# Side-chain swaps in a minibinder against CheW

A binder to this site on the chemotaxis protein CheW must cover nonpolar side chains that lie among charged residues and exposed backbone. Burying the former is favorable, but polar groups stripped of water need new partners. A 67-residue minibinder was varied against this surface, each variant being compared with the best design so far, the incumbent. All structures and binding effects described here were predicted by computation, and none was measured.

Target sequence: MADVQVNDFDTKQFIVFSLGDERFGIDSLKITTIDRMKTITRVPKTPSYIKGVINLRGDIIPVMDLRDRFNLPAVEETEETRIIILKLEEVSIGVIVDQVQQTIQLSGEDIENTTSLINSAAAEYIFGIGKVGGEIVTLINFEKLVKL

Starting binder: NRRRRRRIINRRIRQALRILQEFEDRPDLDEADRRRYDDKVVELFRLFREAGFGIFFPYFFDYLERQ

Modelled complex:
């Protein structure tokens, strides 16, 4: 009883990134760093969305192209292209995004459940839908995404 | 310990990737070289599984086990 209300006003911090016109969010606690593009070493016999690996200070980090993973058209790398390095439960992974934008704070009340709003294969890895300044941000659960 | 094991696995992955790159830099591979390449790819993916990367390649490992 004493701790029932302590976490009700807690918010989660999300970093917003874009793929084209679409805005996505990821729990900032999962992020190790956000880097500029690096030379990626190809790995044979992988799905197309696994671009290869990078060597980050001796650590081998697999890199995923999120546009390819989400079946979006490919685009040319720009000065705004980033690799977000994520620390997941079993592995660290880099994900290529078009741009990293801002940090937002969302409470459970700011996030809508996706089961009633999204009827697609994507529903299994979407944490929820957040709203920021009238814009919609799709919140991704990367732990679930990598398991698919 | 877990950190030491990870450093060893990462070193072996880097070595395997270097070897695979050397094969890919050569335009003509004979049958023995193609077999060595394939064996090194299998080794790389087993190392990936040990490093926890196996969740990225579930169908490939099933295929390899049947070979």
């Amino acid at each position: 009883m004493a701790d029932v209300q302590v976490n009700d006003f807690d918010t989660k911090q999300f970093i917003v990134f874009s793929l084209g016109d679409e805005r996505f969010g990821i729990d900032s606690l999962k992020i190790t760093t956000i880097d500029r593009m690096k030379t990626i070493t190809r790995v044979p016999k992988t799905p197309s969305y696994i671009k290869g690996v990078i060597n980050l200070r001796g650590d081998i980090i697999p890199v995923m192209d999120l546009r390819d993973r989400f079946n979006l058209p490919a685009v040319e790398e720009t000065e705004e292209t980033r690799i977000i390095i994520l620390k997941l439960e079993e592995v660290s992974i880099g994900v290529i995004v078009d741009q990293v934008q801002q940090t937002i704070q969302l409470s459970g009340e700011d996030i809508e459940n996706t089961t009633s709003l999204i009827n697609s294969a994507a529903a299994e890895y979407i944490f929820g839908i957040g709203k920021v300044g009238g814009e919609i941000v799709t919140l991704i659960n990367f732990e679930k995404l990598v398991k698919l | 310990n877990r950190r030491r094991r990870r450093r060893i696995i990462n070193r072996r992955i880097r070595q395997a990737l270097r070897i695979l790159q050397e094969f890919e830099d050569r335009p003509d591979l004979d049958e023995a070289d193609r077999r060595r390449y394939d064996d090194k790819v299998v080794e790389l993916f087993r190392l990936f599984r040990e490093a926890g990367f196996g969740i990225f390649f579930p169908y490939f490992f099933d295929y390899l086990e049947r070979q």

## Y37M/F45Y

In binder helix 2, Y37 rested on target P44, and F45 on target V43 and K45. Introducing Y37M/F45Y gave a decline in predicted binding. M37 had no lasting contact, whereas Y45 kept target V43 and hydrogen-bonded to the backbone of P44 and K45. These bonds may not have repaid the lost packing.

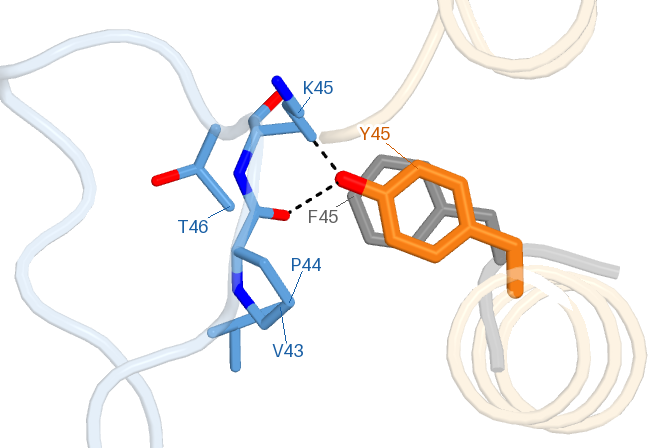
F45Y beside target V43, P44, K45 and T46, with the old side chain gray, the new orange and target residues blue. Only one of the repeated predictions is pictured each time, with dashes for its possible hydrogen bonds; the discussion ignores those that don't recur across predictions.

## D62E

D62, in binder helix 3, made no steady contact with CheW. Following D62E, the binder was predicted to bind about as strongly as before, and the incumbent stayed. E62 also found no partner, so the longer acid probably changed little.

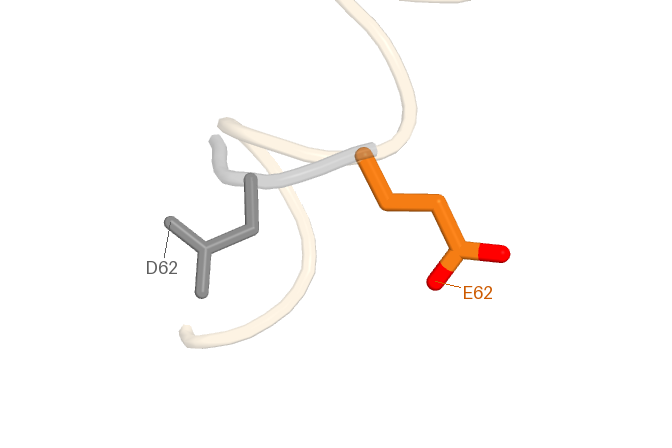
D62E, with the old binder overlaid on the new pose and no target residue nearby.

## L17K/A51L/F60N

Binder L17 grazed target T41, R42, V43 and V53, A51 grazed target E90, and F60 lay against target K45. With L17K/A51L/F60N, the modelled association seemed to deteriorate. No reliable pose emerged, although a charge near valines and the loss of a ring were plausible costs.

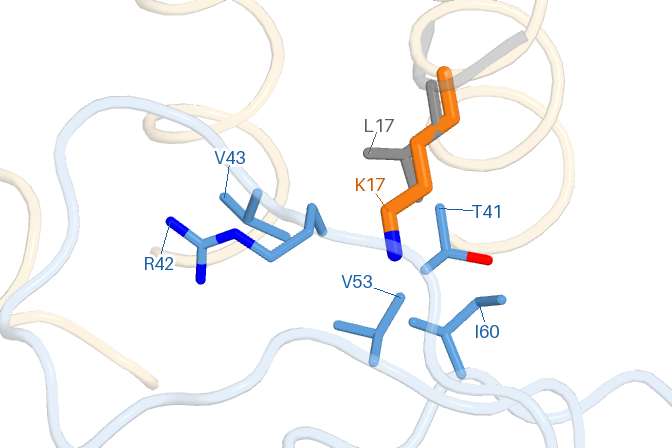
L17K overlaid on the earlier pose, near target T41, R42, V43, V53 and I60.

## L17F/L44S/F53L

Binder L17 and L44 both brushed the target loop around V43, while F53, in the loop after binder helix 2, covered target I60, P62 and V91. Computed against the incumbent, L17F/L44S/F53L was strongly negative for binding. The binder could not be placed with confidence, leaving the cause unresolved.

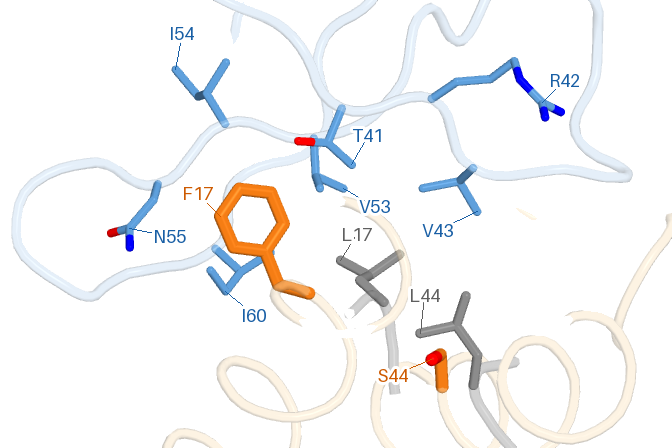
L17F and L44S near target T41, R42, V43, V53 and I60.

## N10R/F48M

Binder N10 hydrogen-bonded to target D59 and touched I60, while binder F48 met target V43. Introducing N10R/F48M lowered predicted binding. The resulting pose was uncertain. Arginine might seem suited to a neighboring aspartate, but the pair may have disturbed a short polar contact, aromatic packing or both.

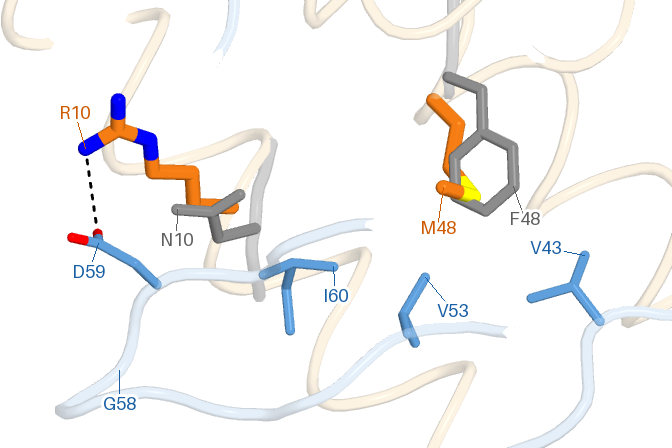
N10R and F48M with target V43, V53, G58, D59 and I60.

## L17D/V41I/F60E

Binder L17 bordered target V43 and V53, while binder V41 and F60 contacted target P44 and K45, respectively. Following L17D/V41I/F60E, the binder was predicted to bind far more weakly. No dependable pose was found. Replacing two nonpolar side chains with acids, which are costly to dehydrate, was a likely cause.

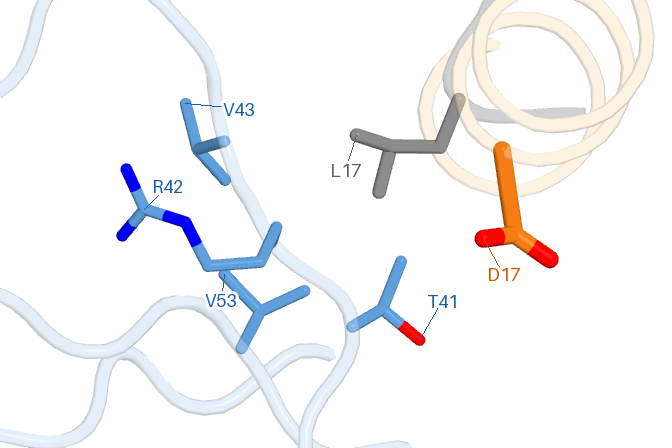
L17D overlaid on the earlier pose, near target T41, R42, V43 and V53.

## V41M

V41, in binder helix 2, sat against target P44. With V41M, the modelled association seemed to hold, and the swap was not adopted. M41 also reached target K45, but binder F56 exchanged target V91, I93 and V146 for T46. Gains and losses may have cancelled.

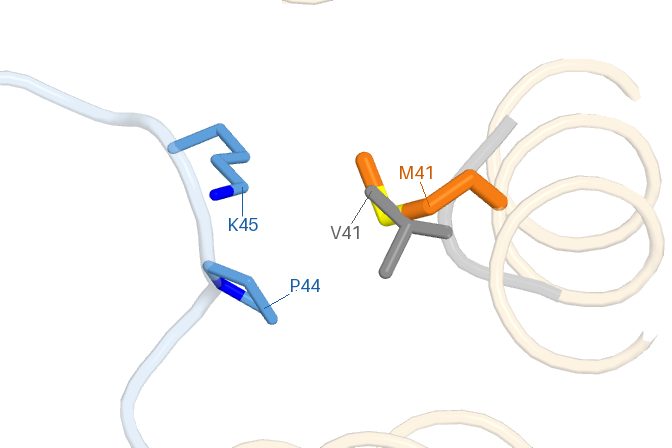
V41M beside target P44 and K45.

## V41I

The same binder valine, on target P44, next became isoleucine. The computed outcome was essentially flat for binding, so the starting design remained the incumbent. I41 touched target P44 and K45, suggesting that this position tolerated extra nonpolar bulk without rewarding it.

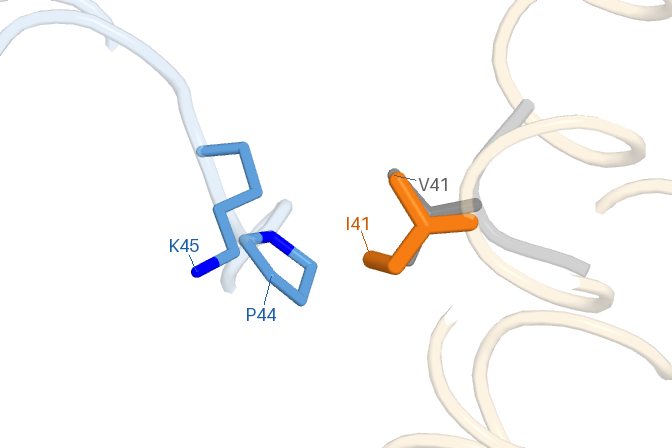
V41I beside target P44 and K45.

## I55L

I55, in the binder loop, leaned on V146 in a target helix. Introducing I55L improved predicted binding, and this variant became the incumbent. L55 only skimmed target K147, and binder F57 lost target T46, so the contacts did not explain the gain.

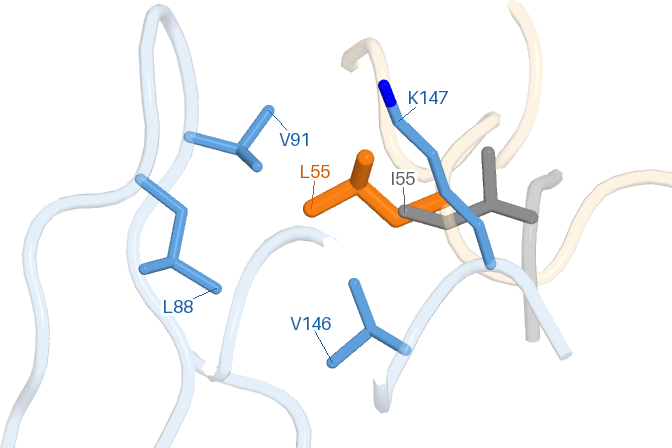
I55L with target L88, V91, V146 and K147.

## E24R/G52N/Y59W

Binder E24 formed a salt bridge with target R42, and binder G52 grazed target V91. Binder Y59 lay along target K45, T46 and P47, bonding to the K45 backbone. Following E24R/G52N/Y59W, predicted binding was much weaker. No trustworthy pose remained to distinguish among charge repulsion, loop strain and crowding by tryptophan.

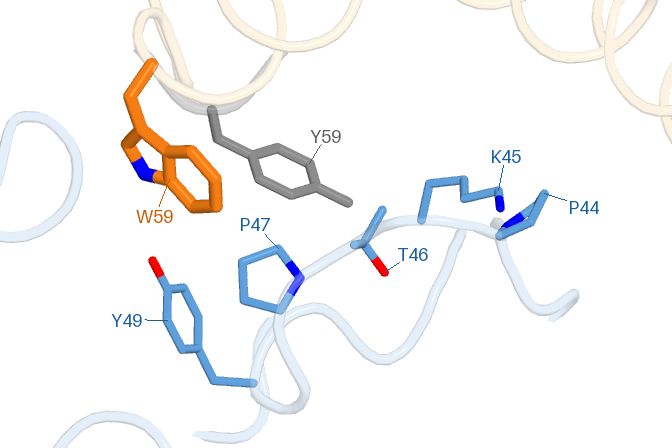
Y59W overlaid on the earlier pose, near target P44, K45, T46, P47 and Y49.

## R14E/F56Y

Binder R14 touched target I60 and bonded to the G58 backbone, while binder F56 had no steady contact in this incumbent. With R14E/F56Y, the modelled association seemed to improve, and both swaps were carried forward.

E14 kept target I60 and hydrogen-bonded to N55. Y56 settled among target L88, E90, V91, E143, V146 and K147, bonding to E143 and the E90 backbone. Binder F57 also gained a backbone bond to target V146. The tyrosine hydroxyl plausibly anchored its ring in this partly polar patch, although neither swap was tested alone.

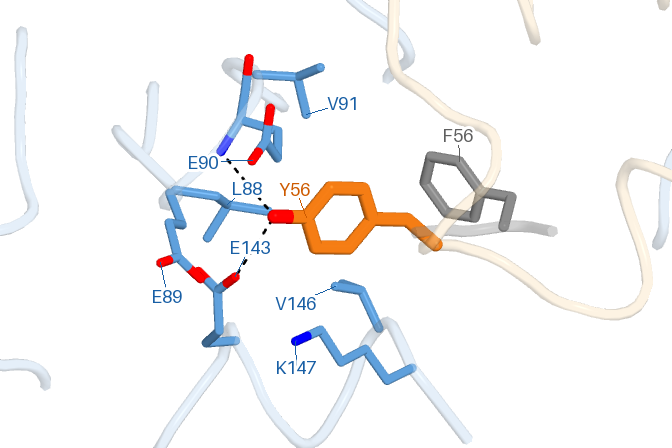
F56Y among target L88, E90, V91, E143, V146 and K147.

## F57M

Besides its backbone bond, binder F57 packed against target I50, I93 and V146. Computed against the incumbent, F57M was negative for binding. M57 touched only target I50 and P62, and binder Y56 lost its hydrogen bonds. The rigid ring probably both filled a nonpolar hollow and positioned its neighbor.

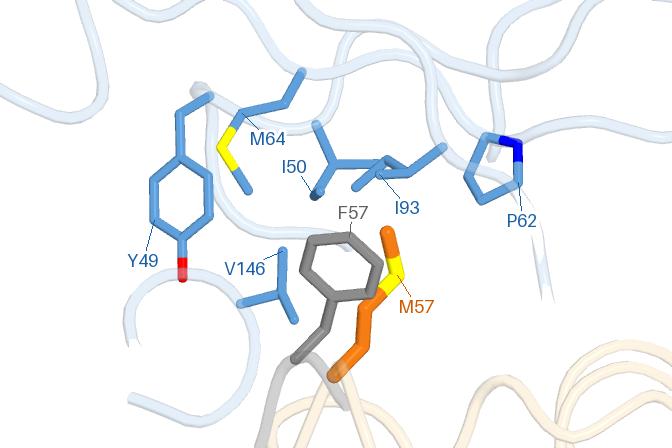
F57M with target I50, P62, M64, I93 and V146.

## E14S/E24V/P58K

Binder E14 bonded to target N55, E24 paired with target R42, and P58 rested on target K147 and L148. Introducing E14S/E24V/P58K brought a decline in predicted binding. S14 and K58 kept only glancing contacts, and V24 had no steady partner. Any of these losses, or placing lysine beside target K147, could have contributed.

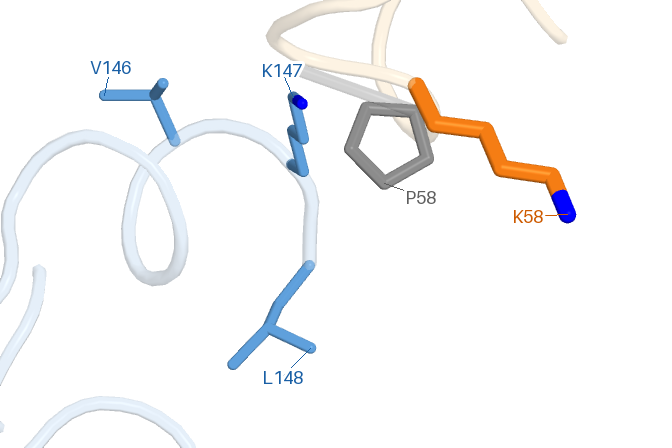
P58K near target V146, K147 and L148.

## F57E/F60D

Binder F57 lay among target I50, I93 and V146, and binder F60 against target T46. Following F57E/F60D, the binder was expected to bind more weakly. The pose shifted and neither acid held a contact, consistent with carboxylates preferring water to this largely nonpolar patch.

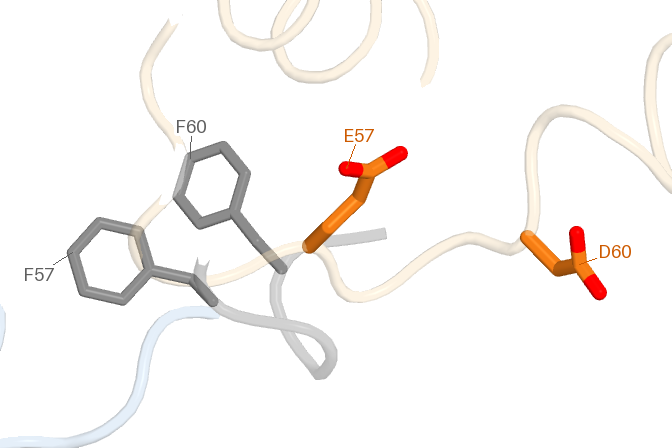
F57E and F60D, with the old binder overlaid on the new pose and no target residue nearby.

## L20I/A51L/F53Y

Binder L20 contacted target P44, A51 grazed target V91, and F53 covered target P62 and V91. With L20I/A51L/F53Y, the modelled association seemed to improve, making this the incumbent.

I20 retained target P44, and L51 remained peripheral. Y53 kept the ring's packing and added a hydrogen bond to the backbone of target S92. That bond offered a plausible, though unisolated, explanation for a gain that came despite binder E24 losing its salt bridge.

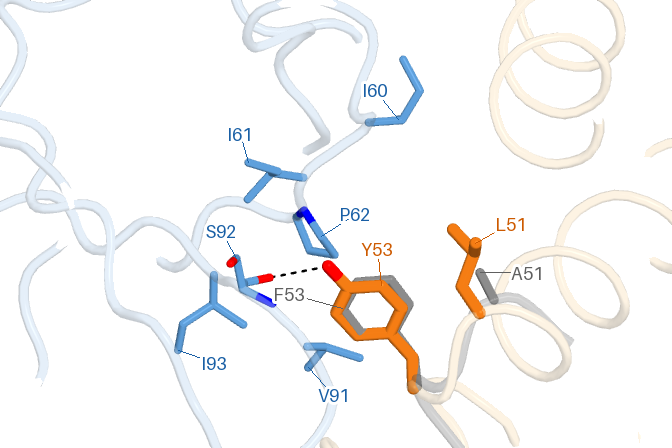
F53Y and A51L with target I60, P62, V91, S92 and I93.

## F48L/Y63E

Binder F48 now lay on target V53 and I60, and binder Y63 on target K45. The computed outcome of F48L/Y63E was negative for binding. Neither new residue held a contact, and binder Y56 lost its hydrogen bonds. The smaller side chains apparently lacked the reach of the rings.

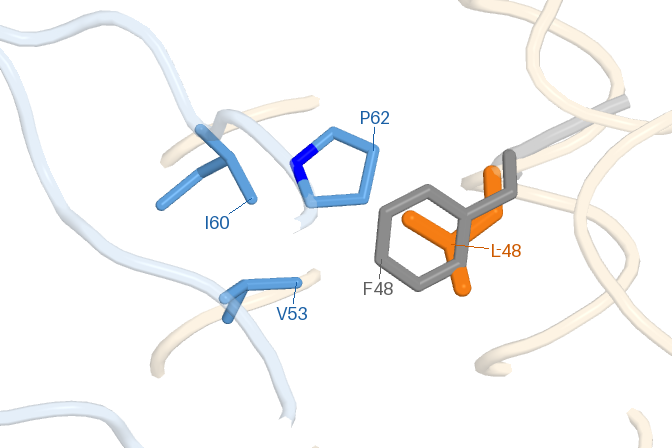
F48L near target V53, I60 and P62.

## F45Y/Y53F/P58I

Binder F45 touched target V43 and K45, Y53 bonded to target S92, and P58 met target K147 and L148. Introducing F45Y/Y53F/P58I produced a large decline in predicted binding. Y45 bonded to the target P44 backbone, but F53 could not keep the S92 bond, I58 disengaged, and binder F57 lost its backbone bond. Removing both the hydroxyl and the proline may have loosened the binder loop.

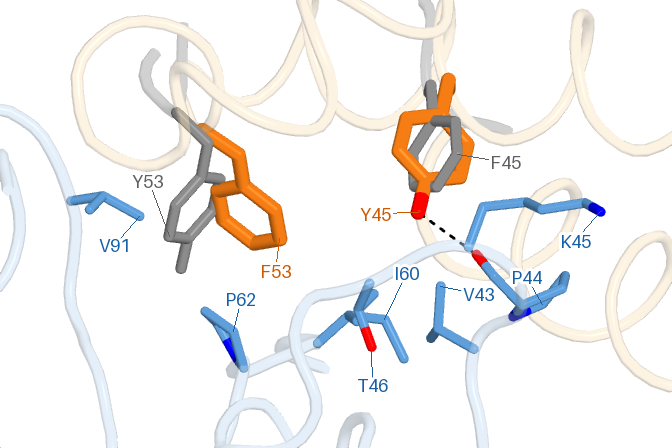
Y53F and F45Y with target V43, P44, K45, I60, P62 and V91.

## L55M/F60R

Binder L55 skimmed target E90 and K147, while binder F60 packed against target T46 and I50. Following L55M/F60R, predicted binding was weaker. M55 reached target V146, but R60 found no stable partner and binder Y56 lost target L88 and E90. Lost ring packing or a rearranged loop could have been responsible.

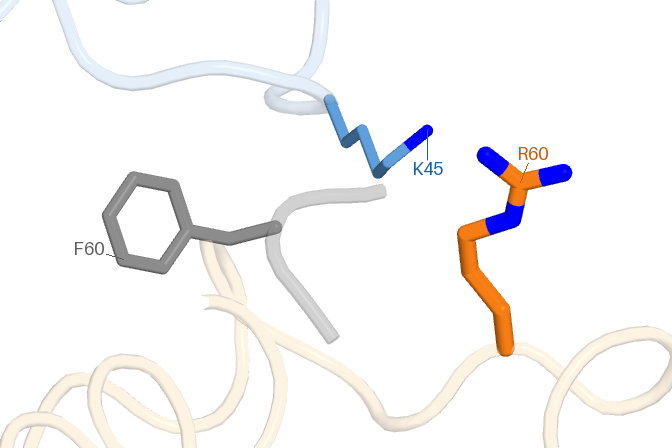
F60R near target K45, with the old binder overlaid on the new pose.

## R14E/L20I/A51L/F53Y/I55L/F56Y

The best design carried these six swaps. It was predicted to bind far better than the start, with a confidently modelled interface.

Final binder: NRRRRRRIINRRIEQALRIIQEFEDRPDLDEADRRRYDDKVVELFRLFRELGYGLYFPYFFDYLERQ

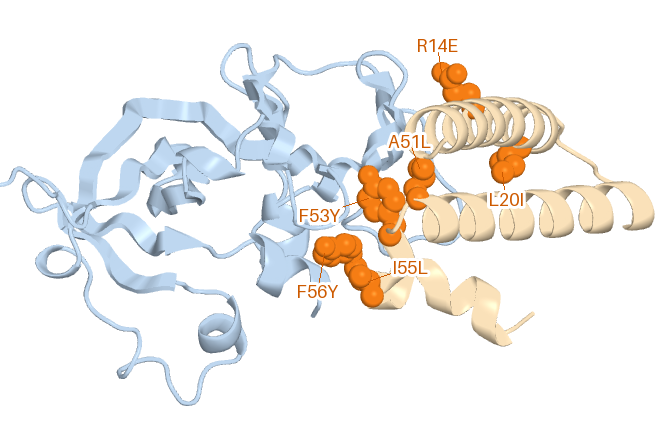
The final complex, with CheW pale blue, the binder pale orange and changed side chains as orange spheres.

The predictions favored an aromatic binder loop combining packing with hydrogen bonds. Tyrosine suited positions 53 and 56, within reach of the target's S92 and E90 backbones and its E143. Phenylalanine suited position 57, against target I50, I93 and V146, flanked by the binder's P58. Leucine was preferred to isoleucine at 55 for no evident reason.

Around this loop, the favored binder kept rings at 45, 48, 59, 60 and 63, aliphatic residues at 20 and 41 over target P44, and I13 on target I60. Its polar N10 and E14 bonded to target D59 and N55. The predictions disfavored methionine at 57 and, though only in combined swaps, charge at 17 or 57, tyrosine at 45, and loss of the rings at 48 or 60.